Student: The target is a PIN domain-containing protein from Actinomycetes.

Target sequence: MNRPVVYDTGTLIAAGRAQRTVWHRHRGYLLAGTVPRVPAAAVVEAWRVRVAKSRLSLLLRGCQVVPLDHAMAREVGELLERAGTADPVDAAVVVLAARLRAVVPTSNEDGLRRLLVRLGPAGATVTVVPA

Starting minibinder: NEEYLELYQPTLAEFKQIMAADAGEAAEADAAAAAEEGEGAVPAEDRMTAAEMDRLVEMMAIIRMPLEYMPPEERQEFFREALKPFQ

This is the structural model for those sequences.
């Protein structure tokens, strides 16, 4: 069975900028039958950046956008409290990835790993890989 | 399955419309990104070409409905057959 995949904001922005490595990776997941998950908060951040909205829309049609429900919002808030100064969208990525025991391709490995440490044992189930 | 193939043309038309409706803004965003230096910049040689993007759009139109509705265990066989031209 394929491991779940979670995209962060940086992956969405790179896709909007037509970065070939991100699109080749996305193609590979789709060919394997994997539907990447995207926290809705990451879409908020990527959508306000100047990128081609068409490419971002196309990428997202191959993803499952996950809404921020009340339970997840509380988990994200608790993580941010433990982490001190941290990006709320990165925290949402980490919480979602821990729920799914996912792989997270990212250009911000150190930032996500610091949050995973603060998440405790659930964070150890997440694999962070270079974008 | 044949029912997924009947959805291919409407899905392809939708994806092409998304790309076409944004073409001018996408070109401006690409030009702005090419002029930027520093973190997050994507050099022109590292960007998907229009032809690469068109081919990806065709692939995504084939698989869009199976990804959304087909059980995961059935997807691999369908993709193996339907995506042979993209291998």
């Amino acid at each position: 069975m394929n491991r779940p995949v979670v995209y962060d904001t940086g992956t969405l922005i790179a896709a909007g900028r037509a970065q070939r490595t991100v699109w080749h990776r996305h193609r590979g997941y789709l060919l394997a039958g994997t539907v990447p998950r995207v926290p809705a908060a990451a879409v908020v951040e990527a959508w306000r950046v100047r990128v081609a909205k068409s490419r971002l829309s196309l990428l997202l049609r191959g993803c499952q956008v996950v809404p921020l429900d009340h339970a997840m919002a509380r988990e994200v808030g608790e993580l941010l409290e433990r982490a001190g100064t941290a990006d709320p969208v990165d925290a949402a990525v980490v919480v979602l990835a821990a729920r799914l025991r996912a792989v997270v391709p990212t250009s911000n490995e150190d930032g996500l790993r610091r949050l995973l440490v603060r998440l405790g044992p659930a964070g150890a189930t997440v694999t962070v890989v270079p974008a | 399955n044949e029912e997924y193939l009947e959805l291919y043309q409407p899905t392809l038309a939708e994806f092409k419309q998304i790309m076409a409706a944004d073409a001018g803004e996408a070109a401006e965003a690409d030009a702005a990104a090419a002029a930027e230096e520093g973190e997050g910049a994507v050099p022109a040689e590292d960007r998907m070409t229009a032809a690469e993007m068109d081919r990806l759009v065709e692939m995504m139109a084939i698989i869009r409905m199976p990804l959304e509705y087909m059980p995961p265990e059935e997807r691999q066989e369908f993709f193996r057959e339907a995506l042979k031209p993209f291998q």

All structures and binding effects here are computed predictions, not experimental measurements.

What happens with arginine in place of the binder's Ala29 and serine in place of its Glu52?

Tutor: The predicted effect is negative. Arg29 gains a hydrogen bond to the backbone of target Val51, but brings its positive charge near target Lys53. Ser52 gives up the salt bridge to target Arg20. Either edit could hurt against such a basic surface, and the starting sequence remains the working design.

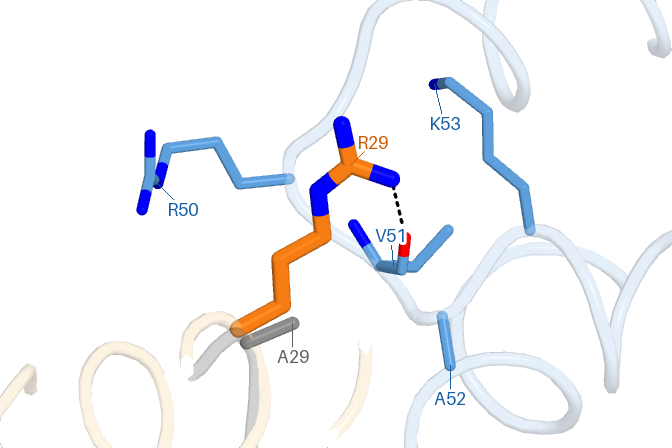
Arginine in place of binder Ala29 beside target Arg50, Val51 and Lys53, with the old side chain gray, the new one orange and target residues blue. The close-ups each come from a single predicted structure, whose polar contacts are dashed; the description keeps to bonds found in a majority of the models.

Student: What about leucine in place of Ala29, with glutamine in place of Ala33?

Tutor: This variant is predicted to bind better and becomes the working design. Leu29 lies against target Arg50 and Val51 as alanine does, offering more nonpolar surface without adding charge. Gln33 rests on target Arg17, which alanine hardly reaches. Fuller packing may explain the gain, though neither edit can be credited alone.

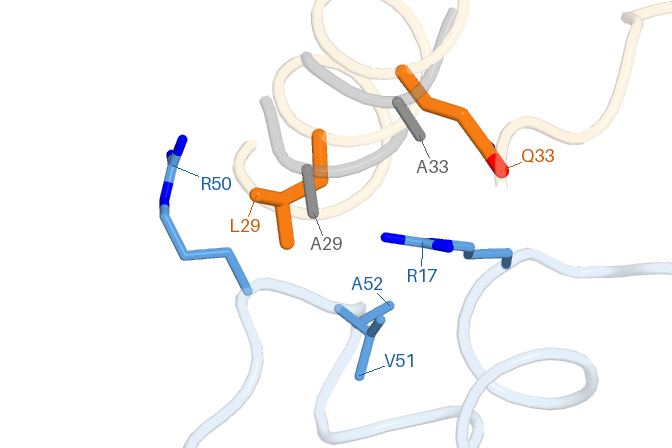
Leucine in place of binder Ala29 and glutamine in place of Ala33, with target Arg17, Arg50 and Val51.

Student: And phenylalanine in place of Leu29, plus glycine in place of Asp46?

Tutor: That pair is expected to reduce affinity, so it is dropped. Phe29 adds target Ala52 to leucine's contacts, and Gly46 preserves the loop's backbone hydrogen bond with target Arg20. The contacts don't explain the loss; the ring may be too bulky, or glycine may loosen the loop.

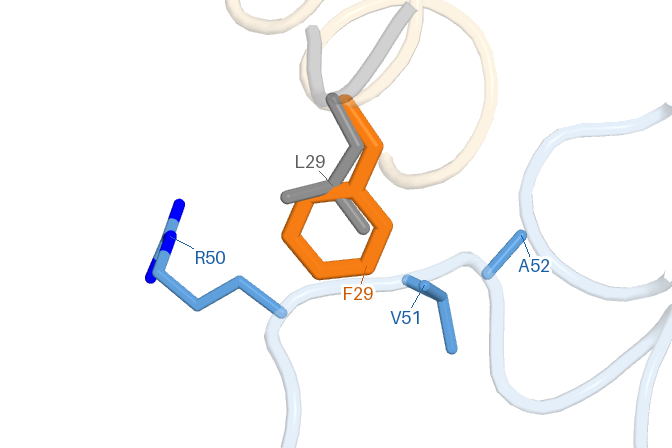
Phenylalanine in place of binder Leu29, with target Arg50, Val51 and Ala52.

Student: In that loop, how does leucine in place of Met48 fare?

Tutor: Predicted binding is about the same, and methionine stays. Leucine keeps the backbone hydrogen bond with target Ala18 and still sits against target Arg20 and Trp23, though it stops packing against Ala18. Either hydrophobic side chain seems to serve.

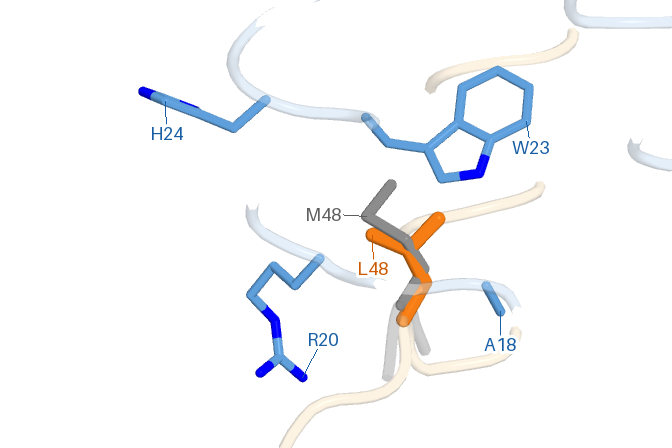
Leucine in place of binder Met48, with target Ala18, Arg20 and Trp23.

Student: What does histidine in place of Asp22 do?

Tutor: The predicted effect is strongly negative, so Asp22 stays. From the binder's first helix, aspartate hydrogen-bonds to the backbone of target Lys53 and Ser54 and to the serine's side chain. Histidine still touches Ser54 but makes none of these bonds. A compact carboxylate probably suits this start of a target helix, where backbone NH groups tend to need partners.

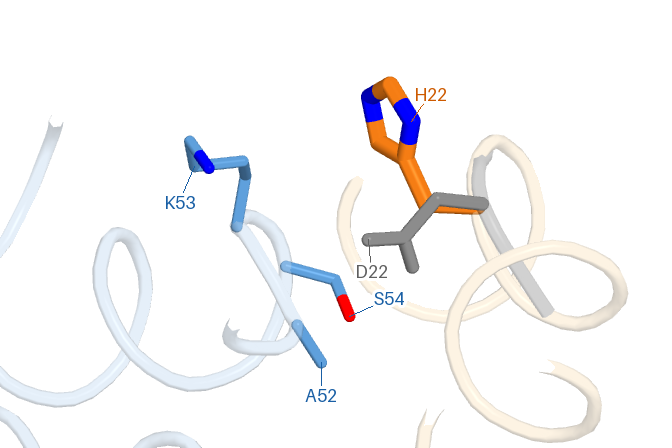
Histidine in place of binder Asp22, with target Ala52, Lys53 and Ser54.

Student: How about glutamate in place of Gln33?

Tutor: Expected affinity hardly changes, and the working design keeps glutamine. Glutamate stays against target Arg17 and adds a salt bridge to it. The cost of pulling water away from the charges may offset their attraction.

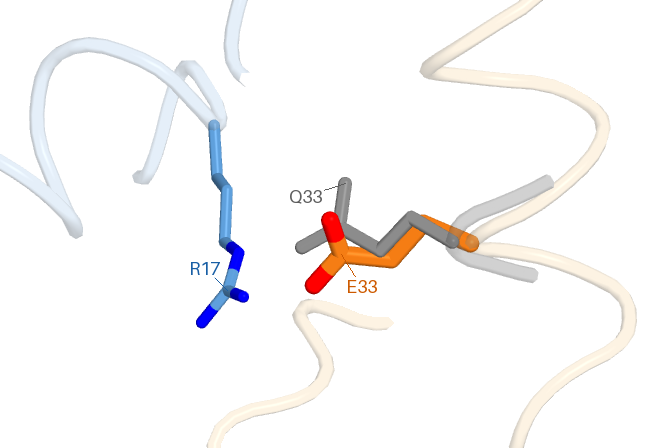
Glutamate in place of binder Gln33, with target Arg17.

Student: And proline in place of Ala50?

Tutor: The predicted effect is neutral, and the edit is not kept. Neither residue makes lasting contact with the target. The position lies near the start of the binder's second helix, where proline is often tolerated.

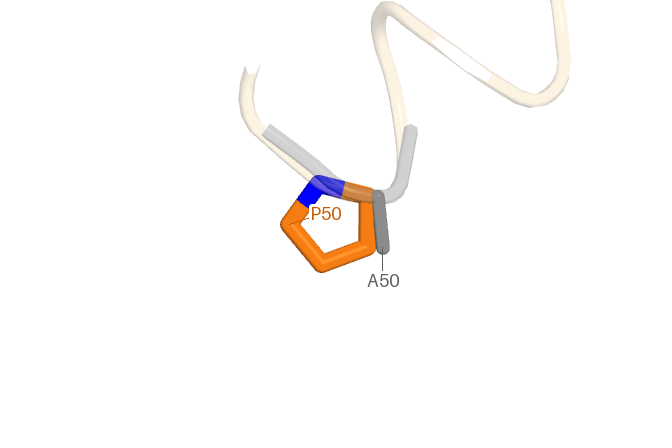
Proline in place of binder Ala50, with no target residue near enough to show.

Student: What comes of aspartate in place of Arg47 together with isoleucine in place of Leu56?

Tutor: The variant is predicted to bind far worse and is set aside. Asp47 retains the backbone hydrogen bond to target Arg20 but loses arginine's packing against target Ala18. Ile56 keeps target Trp23 and Arg27 and adds Leu58. Farther away, the binder's first helix loses contacts, including Glu14's salt bridge to target Arg61. That suggests a shifted fit, which either edit might cause.

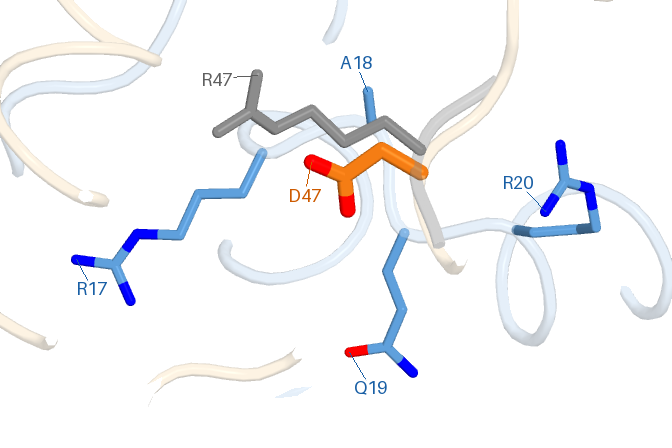
Aspartate in place of binder Arg47, with target Arg17, Ala18, Gln19 and Arg20.

Student: What about leucine in place of Met60?

Tutor: It is predicted to bind about as well, so Met60 remains. Methionine reaches from the second helix to target Leu30, Leu58 and Arg61, whereas leucine meets only Leu58. That wider reach appears dispensable here.

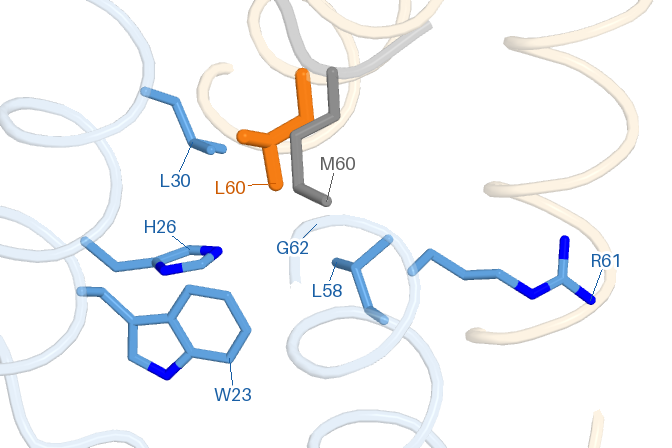
Leucine in place of binder Met60, with target residues including Leu30, Leu58 and Arg61.

Student: Next door, what does glutamine in place of Met59 do?

Tutor: It is expected to enhance affinity, and it joins the working design. Methionine lies against target Arg27, Leu30 and Leu31. Glutamine leaves the leucines but hydrogen-bonds to Arg27, while binder Ile63 picks up target Leu31. Giving the arginine a polar partner plausibly helps, although neighboring contacts also rearrange.

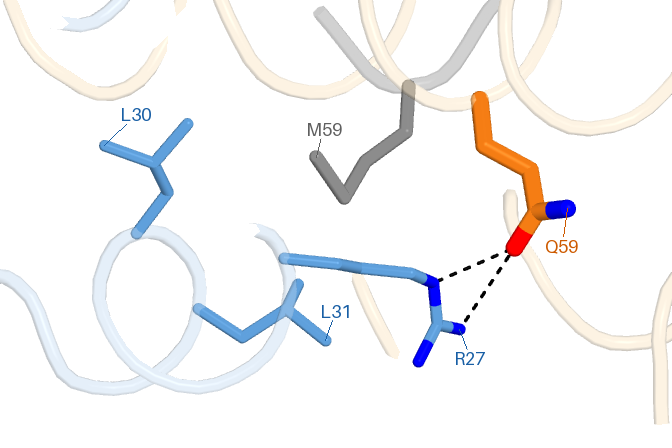
Glutamine in place of binder Met59, with target Arg27, Leu30 and Leu31.

Student: How do aspartate in place of Glu52 and phenylalanine in place of Arg75 fare?

Tutor: Their predicted effect is strongly negative, and neither is kept. Asp52 still forms the salt bridge to target Arg20, and Phe75, in the third helix, settles against target Gly33, which arginine only grazes. However, binder Glu45 and Gln76 lose hydrogen bonds to target Arg20 and Leu31, respectively. The shorter acid or the new ring may disturb the fit, but their effects can't be separated.

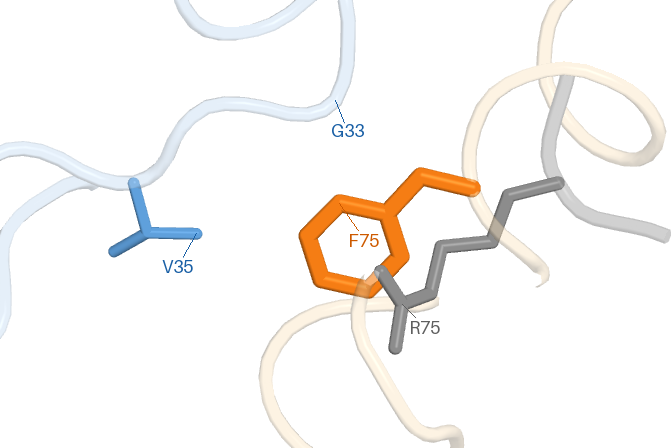
Phenylalanine in place of binder Arg75 near target Gly33 and Val35, with the old binder overlaid on the new pose.

Student: With Gln59 now present, what about leucine in place of Met48?

Tutor: Again, predicted binding is essentially unchanged, and methionine stays. Leucine reproduces its contacts with target Ala18, Arg20 and Trp23, so the tolerance holds in both backgrounds.

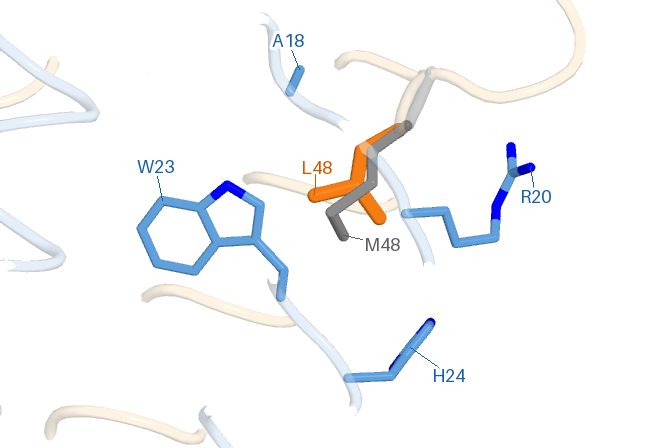
Leucine in place of binder Met48, with target Ala18, Arg20, Trp23 and His24.

Student: And isoleucine in place of Arg64?

Tutor: The predicted effect is positive, so Ile64 enters the working design. Arginine at this second-helix position only brushes target Arg61, a like charge. Isoleucine instead packs against target Leu30, and binder Glu68 gains a salt bridge to target Arg61. The benefit may come from both nonpolar contact and better charge pairing.

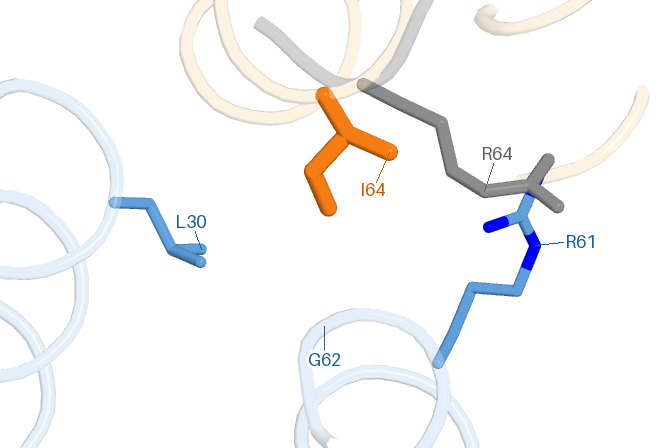
Isoleucine in place of binder Arg64, with target Leu30, Arg61 and Gly62.

Student: What happens with asparagine in place of Glu14 and lysine in place of Gln59?

Tutor: Together they are expected to reduce affinity sharply, and both are dropped. Asn14 offers target Arg61 a hydrogen bond instead of a salt bridge. Lys59 loses glutamine's hydrogen bond to target Arg27 and sets a positive charge beside it. Both edits plausibly worsen the charge match, in unknown shares.

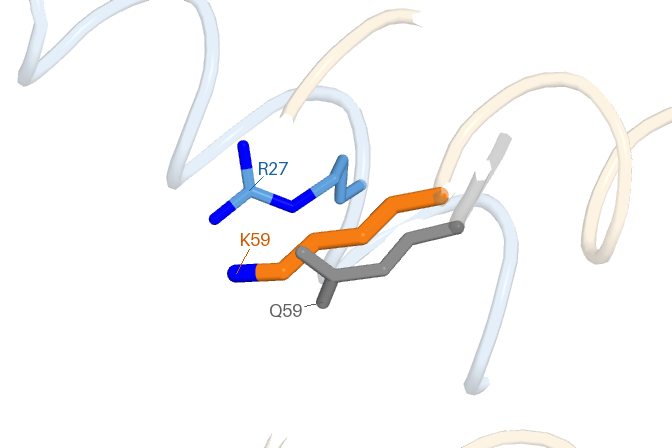
Lysine in place of binder Gln59, with target Arg27.

Student: How about glutamate in place of Ala32 and aspartate in place of Ala34?

Tutor: Predicted binding stays roughly level, so the alanines remain. Neither alanine steadily touches the target. Glu32 gains a salt bridge to target Arg50, while Asp34 finds no partner. Binder Gln33 loses a hydrogen bond to target Arg17, which may cancel any gain.

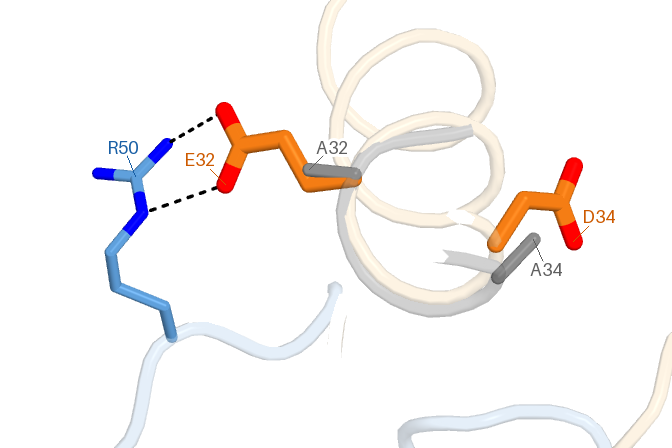
Glutamate in place of binder Ala32 and aspartate in place of Ala34, with target Arg50.

Student: And valine in place of Arg47, with glutamate in place of Leu83?

Tutor: This variant is predicted to bind much worse and is not adopted. Val47 keeps the backbone hydrogen bond to target Arg20, and Glu83, like leucine, only skims target Leu31. These local contacts explain little. Elsewhere, binder Leu56 and Met60 lose their packing against target Arg27, hinting at a wider rearrangement.

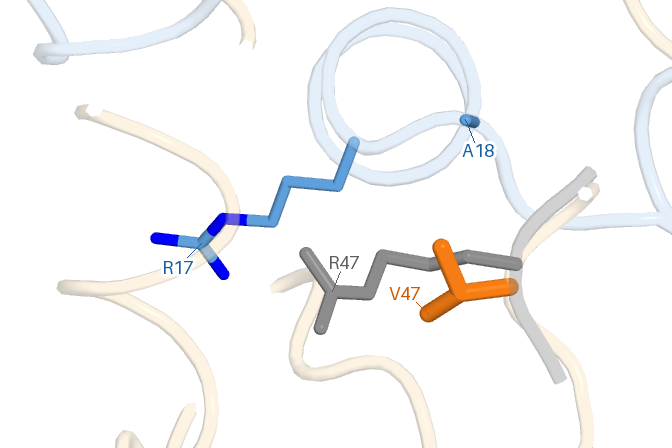
Valine in place of binder Arg47, with target Arg17 and Ala18.

Student: Which design comes out best overall?

Tutor: The working design carrying Leu29, Gln33, Gln59 and Ile64. It is predicted to bind far better than the start, with a confidently modelled interface.

Its sequence: NEEYLELYQPTLAEFKQIMAADAGEAAELDAAQAAEEGEGAVPAEDRMTAAEMDRLVEQMAIIIMPLEYMPPEERQEFFREALKPFQ

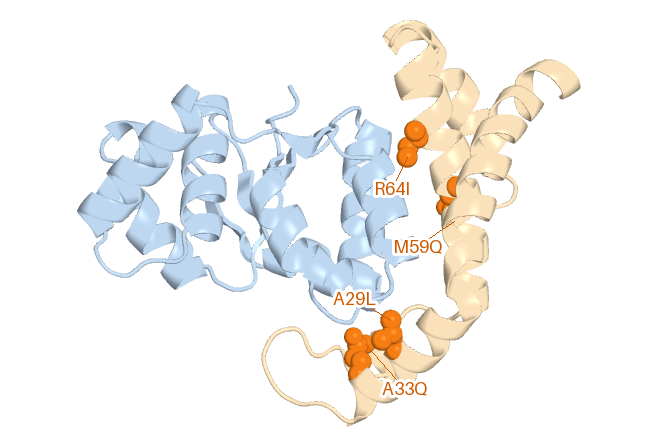
The final complex, with the target pale blue, the binder pale orange and side chains that differ from the start as orange spheres.

Student: So what does this target want from a binder?

Tutor: The predictions favor acidic and polar partners for its arginines, alongside nonpolar packing. The clearest single preference is binder Asp22, hydrogen-bonding to target Lys53 and Ser54. In the best model, binder Glu14 and Glu68 pair with target Arg61, Asp30 with target Arg55, and Glu52 with target Arg20. Glutamine is favored at binder position 59, facing target Arg27, and glutamine or glutamate serves at 33, facing target Arg17.

For packing, the predictions favor binder Ile64 against target Leu30 and, jointly with Gln33, Leu29 against target Arg50 and Val51. Binder Phe15, Ile18 and Met19 cover target Leu58, while Met53, Leu56 and either methionine or leucine at 48 cover target Trp23.

They argue against histidine at binder position 22 and positive charge at 29, 59 or 64. Replacing binder Arg47 or shortening Glu52 also looks risky, although these warnings, like those for 29 and 59, rest on paired edits. Extra salt bridges do not necessarily improve predicted binding.